Researcher: The target is the CCR4-Not complex component Not N-terminal domain-containing protein.

Target sequence: MRYPAGEIDRCLKKVAEGVETFEDIWQKVHSAPNHNQKEKYEQELKKEIKKLQRLRDQIKAWISSSEIKDKKALQEARKNIEQVCTLIHI

Starting minibinder: SRRLRELRSQLRQTRARLARVARRLREDPDSEELQLAMQFNVRMARKTIRQIAQAIREEAAANQ

Modeller: Every structure and effect on binding here is a computed prediction, not a measurement.

Researcher: Binder Gln10, on helix 1, hydrogen-bonds to target Gln27 and Ser31, and binder Gln51, on helix 2, also bonds to Gln27. With Gln10Met and Gln51Met, would predicted binding get stronger?

Modeller: No, it is predicted to weaken greatly, with no reliable placement on the target. Methionine probably cannot replace the amides' hydrogen bonds, though the two changes can't be judged separately.

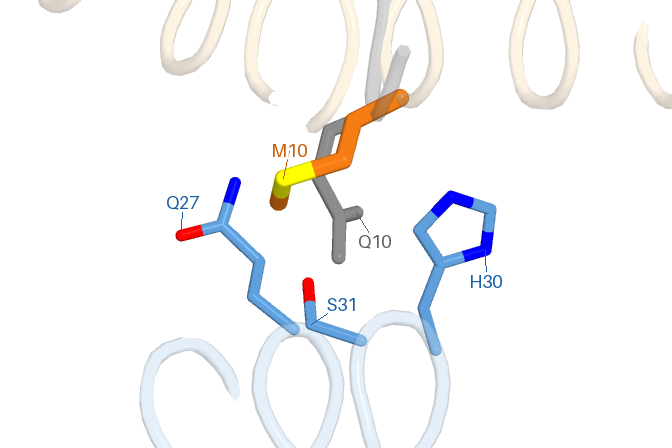
Gln10Met near target Gln27, His30 and Ser31, with the old side chain gray, the new one orange and target residues blue. These views use one predicted model apiece and draw its polar contacts as dashes; the text counts only contacts that most of the models share.

Researcher: Is Gln51Asn alone worth it, at that same bond to target Gln27?

Modeller: Probably not; predicted binding falls sharply and the pose is uncertain. Asparagine keeps the amide but is one carbon shorter, so reach may matter.

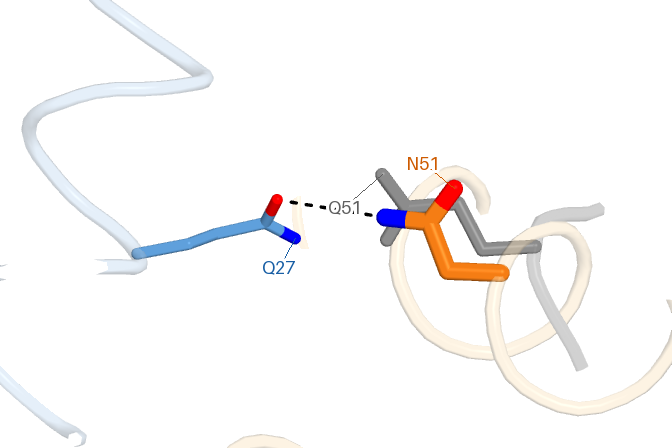
Gln51Asn near target Gln27.

Researcher: On binder helix 2, Ala37 grazes target Ile90, Phe40 lies against target Phe22, Trp26, Val84 and Leu87, and Lys47 forms salt bridges with target Glu23 and Asp24. Could Ala37Ser, Phe40Tyr and Lys47Arg boost predicted affinity?

Modeller: No, a large drop is expected, and no dependable complex emerges. A hydroxyl may suit Phe40's hydrophobic surroundings poorly, but any of the three could be responsible.

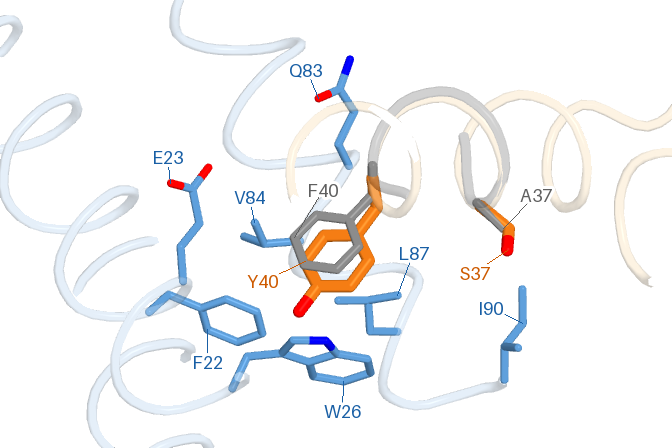
Phe40Tyr and Ala37Ser laid onto the template's pose, near target Phe22, Trp26, Val84, Leu87 and Ile90.

Researcher: Binder Gln13 skims target His30, Leu36 rests on target Gln83 and Thr86, and Gln39 hydrogen-bonds to that Gln83. Do Gln13Tyr, Leu36Lys and Gln39Asp give stronger predicted binding than the template, our best design so far?

Modeller: No, modelled binding is far weaker, with no clear pose. Two new charges beside target Gln83 may disrupt packing and hydrogen bonding there.

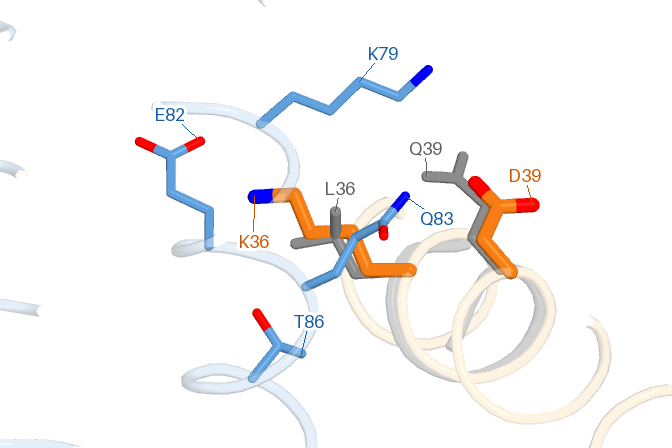
Leu36Lys and Gln39Asp near target Lys79, Glu82, Gln83 and Thr86.

Researcher: If the binder carried only Lys47His, at the lysine pairing with target Glu23 and Asp24, would predicted binding strengthen?

Modeller: No, it is expected to weaken severely, and the binder's position is unresolved. Histidine is shorter and mostly uncharged, so it probably can't sustain those salt bridges.

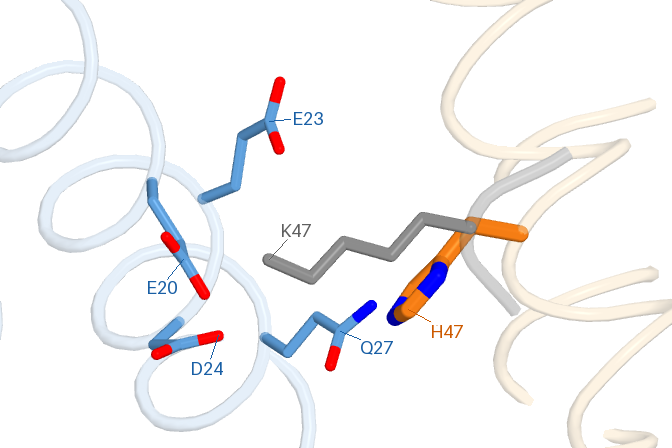
Lys47His near target Glu20, Glu23, Asp24 and Gln27.

Researcher: Binder Asn41, on helix 2, has no steady contact with the target. Is Asn41Phe worth it?

Modeller: Probably, yes. A gain in binding is predicted. The ring settles against target Trp26 and Leu87, likely extending the hydrophobic patch that binder Phe40 covers. This variant becomes the template.

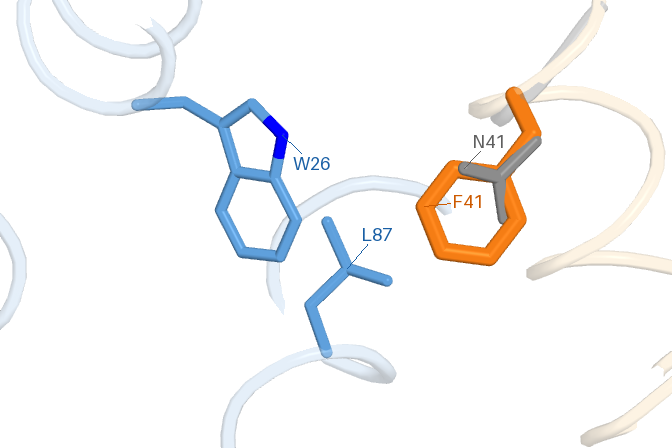
Asn41Phe near target Trp26 and Leu87.

Researcher: Binder Arg17 hydrogen-bonds to target His30 and Gln39 to target Gln83, while Ile49 has no lasting contact. Could Arg17Leu, Gln39Glu and Ile49Lys boost predicted affinity?

Modeller: No, it is expected to stay level, so the template stands. Leu17 meets target Trp26, Glu39 keeps the Gln83 bond and adds a salt bridge to target Lys79, and Lys49 stays free. Two template contacts disappear, binder Arg43 to target Asn80 and binder Lys47 to target Glu20, so gains and losses may cancel.

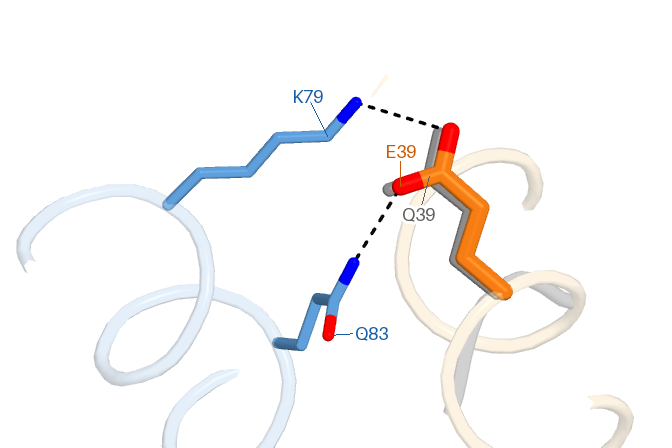
Gln39Glu near target Lys79 and Gln83.

Researcher: Binder Arg17 bonds to target His30, and Arg43 pairs with target Glu23 and bonds to Asn80. Do Arg17His and Arg43Gln give stronger predicted binding than the template?

Modeller: No, computed binding weakens greatly, leaving no trustworthy pose. Removing the positive charge facing Glu23 is a plausible cause, though it isn't isolated.

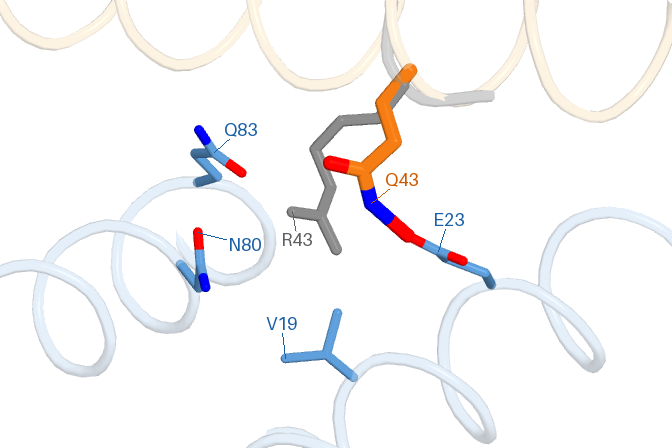
Arg43Gln near target Val19, Glu23, Asn80 and Gln83.

Researcher: Binder Glu33, early in helix 2, only brushes target Thr86, His89 and Ile90. With Glu33Ser, would predicted binding get stronger?

Modeller: No, it is predicted to be much weaker. Serine still brushes Thr86 and Ile90. The links to target Asn80 and Glu20 vanish, but they also did in a variant that stayed level, so the contacts don't explain this.

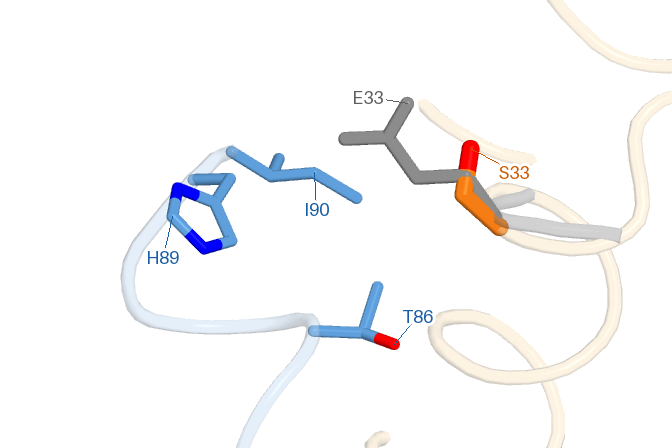
Glu33Ser near target Thr86, His89 and Ile90.

Researcher: Binder Ile56, late in helix 2, makes no steady target contact. Is Ile56Arg worth it?

Modeller: Not for binding; no real change is expected. Arginine finds no partner either, and losing binder Arg43's bond to target Asn80 appears to cost little. The template stays.

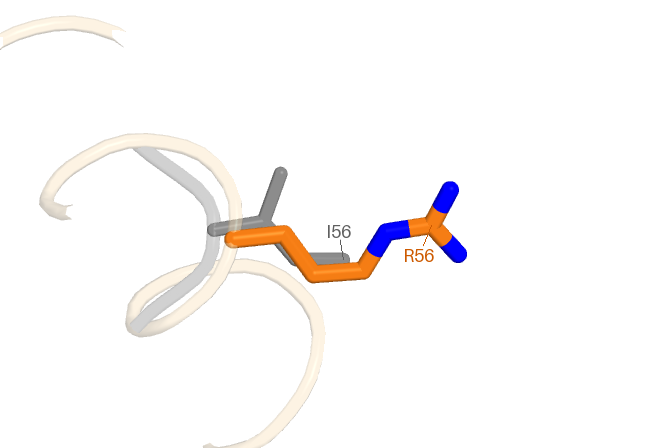
Ile56Arg, with no target residue close enough to draw.

Researcher: On helix 1, binder Ser9 has no stable contact, Gln10 hydrogen-bonds to target Gln27 and Ser31, and Arg17 to target His30. Could Ser9Gln, Gln10Ser and Arg17Tyr boost predicted affinity?

Modeller: Yes, a boost is predicted, and all three enter the template. Gln9 bonds to the backbone of target His30 and touches Ser31, while Ser10 rests on Gln27 without the old bonds. Tyr17 lies against target Trp26 and His30, bonding to the latter, which binder Gln13 now also contacts. This broader coverage may outweigh the lost bonds, including those to target Asn80 and Glu20, but no single change can take the credit.

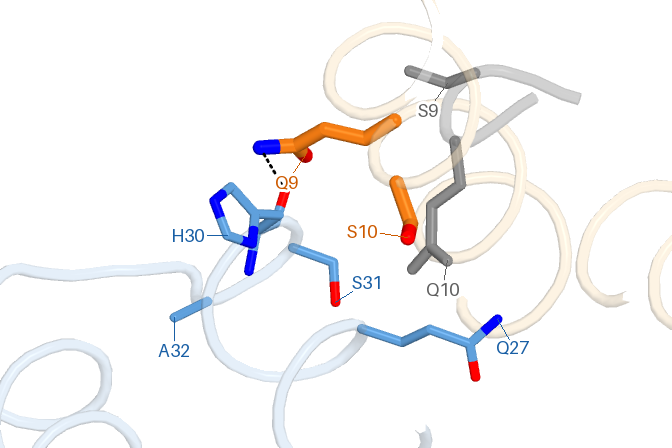
Gln10Ser and Ser9Gln near target Gln27, His30, Ser31 and Ala32.

Researcher: Binder Arg15, on helix 1, has no steady target partner. Does Arg15Gln give stronger predicted binding than the template?

Modeller: No, modelled binding falls steeply and the binder can't be placed with confidence. Contacts don't explain it; an effect on the binder's fold or charge is possible.

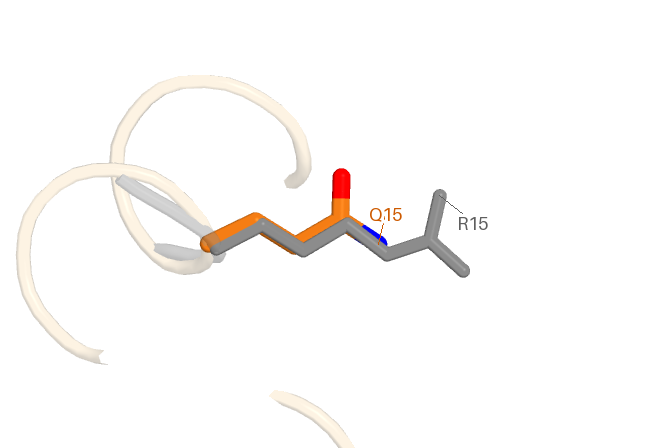
Arg15Gln laid onto the template's pose, with no target residue close enough to draw.

Researcher: Binder Gln39 bonds to target Gln83, Phe41 covers target Trp26 and Leu87, and Lys47 pairs with target Glu23 and Asp24. With Gln39Leu, Phe41Ile and Lys47His, would predicted binding strengthen?

Modeller: No, a large loss is predicted, without a settled pose. Lys47His alone does similar damage to the starting design, so it may be enough here.

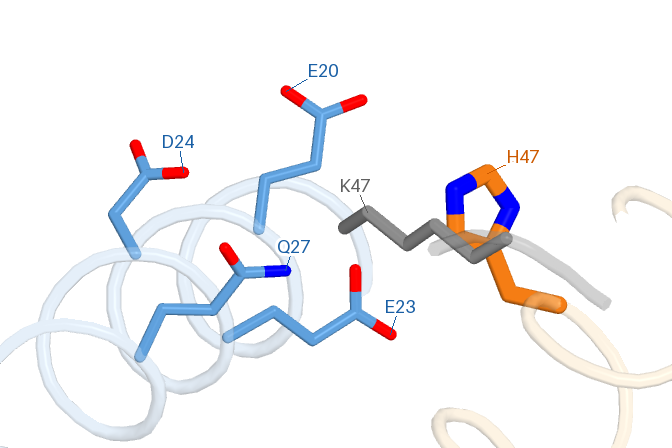
Lys47His near target Glu20, Glu23, Asp24 and Gln27.

Researcher: Binder Glu58, near the end of helix 2, has no regular target contact. Is Glu58Asp worth it?

Modeller: Not for binding; the prediction is about the same, and the template is kept. Aspartate retains the charge and likewise stays clear of the target.

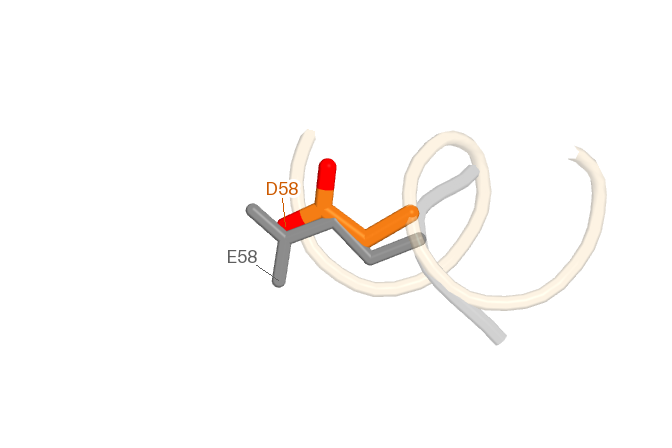
Glu58Asp, with no target residue close enough to draw.

Researcher: Binder Gln39 and Arg43 both hydrogen-bond to target Gln83, and Arg43 pairs with target Glu23. Could Gln39Thr and Arg43Gln boost predicted affinity?

Modeller: No, it is expected to drop a long way. Both new residues merely graze Gln83, and the salt bridge is gone. These shorter, neutral side chains probably lack the reach and charge needed.

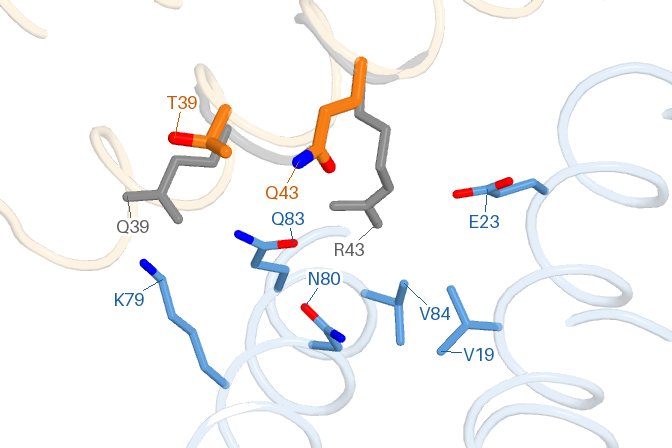
Arg43Gln and Gln39Thr near target Glu23, Lys79, Asn80 and Gln83.

Researcher: Binder Gln9 engages target His30 and Ser31, and Glu33 now rests on target Thr86. Do Gln9Glu and Glu33Pro give stronger predicted binding than the template?

Modeller: No, computed binding is far weaker. Glu9 hardly reaches His30, and Pro33 hardly reaches Thr86. Binder Glu6 and Lys47 also lose packing against target Ser31 and Glu23, respectively. Glutamate's side chain can't donate a hydrogen bond as glutamine's can, and proline may distort the helix, so either could contribute.

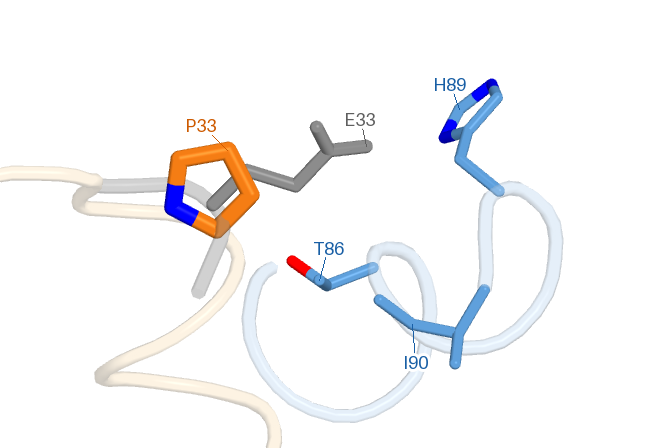
Glu33Pro near target Thr86, His89 and Ile90.

Researcher: Binder Tyr17 covers target Trp26 and His30, Leu36 lies on target Glu82, Gln83 and Thr86, and Gln39 bonds to that Gln83. With Tyr17Ile, Leu36Tyr and Gln39Glu, would predicted binding get stronger?

Modeller: No, it is predicted to weaken greatly. Ile17 keeps only Trp26, and Tyr36 shifts to target Asn80, Gln83, Val84 and Leu87. Glu39 loses steady contact, binder Phe40 loses Val84, and binder Arg43 loses its Gln83 bond. Since an earlier variant accommodates Glu39, the bulky tyrosine may be displacing its neighbours.

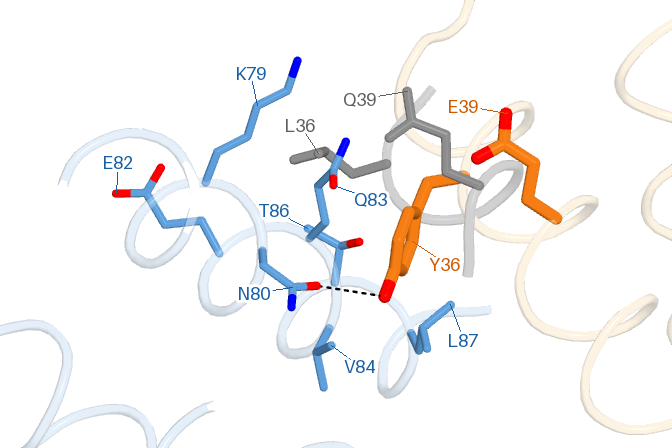
Leu36Tyr and Gln39Glu near target Asn80, Glu82, Gln83, Val84, Thr86 and Leu87.

Researcher: Neither Ala45 nor Glu58, on binder helix 2, steadily touches the target. Are Ala45Ile and Glu58Asp worth it?

Modeller: Probably, yes. A gain in binding is predicted, and both join the template. Neither new residue makes steady target contact, but binder Thr14 gains a hydrogen bond to target Trp26. Glu58Asp alone is neutral, which points to Ile45, perhaps adjusting how the binder's helices fit together.

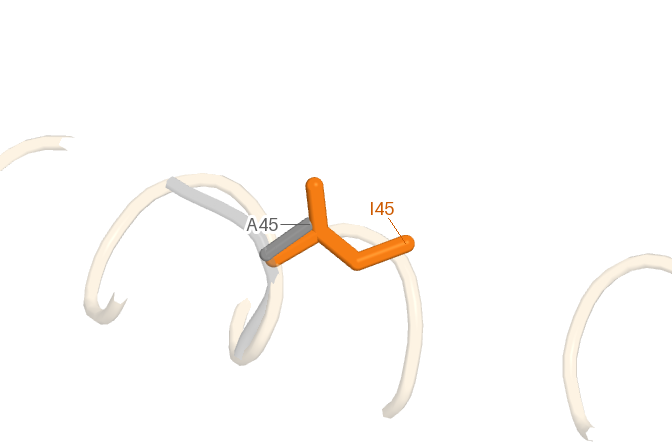
Ala45Ile, with no target residue close enough to draw.

Researcher: Binder Gln9 now touches target Ser31, Tyr17 covers target Trp26 and His30, and Phe41 covers target Trp26 and Leu87. Could Gln9Met, Tyr17Asn and Phe41Leu boost predicted affinity?

Modeller: No, it is expected to stay level, so the template holds. Met9 keeps Ser31, Asn17 hydrogen-bonds to His30, and Leu41 keeps only Trp26. New packing of binder Ser10 against target His30 and binder Glu33 against target Ile90 may offset the lost rings.

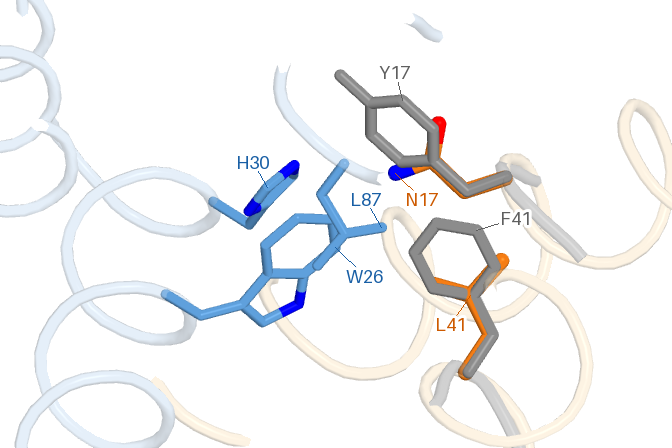
Tyr17Asn and Phe41Leu near target Trp26, His30 and Leu87.

Researcher: Which design comes out best overall?

Modeller: The one carrying Ser9Gln, Gln10Ser, Arg17Tyr, Asn41Phe, Ala45Ile and Glu58Asp. It is predicted to bind far better than the start, with a confidently modelled interface.

Final sequence: SRRLRELRQSLRQTRAYLARVARRLREDPDSEELQLAMQFFVRMIRKTIRQIAQAIRDEAAANQ

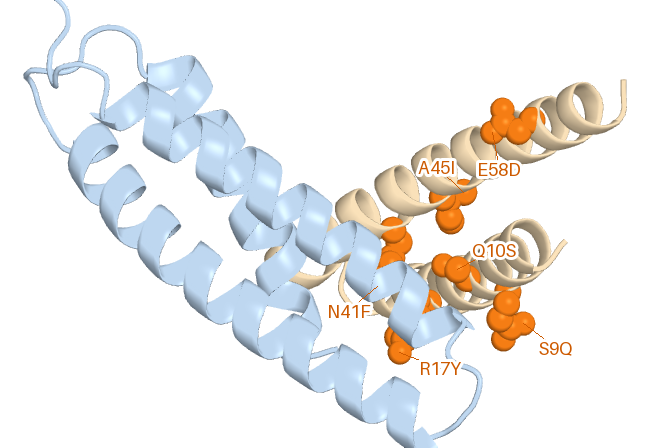
The final complex, with the target pale blue, the binder pale orange and side chains that differ from the start as orange spheres.

Researcher: What does this target want from a binder?

Modeller: The predictions favor a hydrophobic centre on helix 2: Phe40 against target Phe22, Trp26, Val84 and Leu87, a large nonpolar residue at 41 over Trp26, and leucine at 36. Around it they favor long polar side chains, with positive Arg43 and Lys47 facing the target's Glu23 and Asp24 patch, Gln39 or possibly glutamate reaching target Gln83, and Gln51 reaching target Gln27.

On helix 1, they favor covering target Trp26, Gln27, His30 and Ser31, as Gln9, Ser10 and Tyr17 do together, though 9 and 17 accept alternatives in some combinations. Ile45 appears to help indirectly.

They disfavor shortening binder Gln51 or putting histidine at 47. Variants that neutralize 43, put tyrosine at 40, or put lysine or tyrosine at 36 also fare poorly, although each carries other changes. Binder Glu33 and Arg15 are best kept too, since replacing either brings a large predicted loss despite little or no target contact.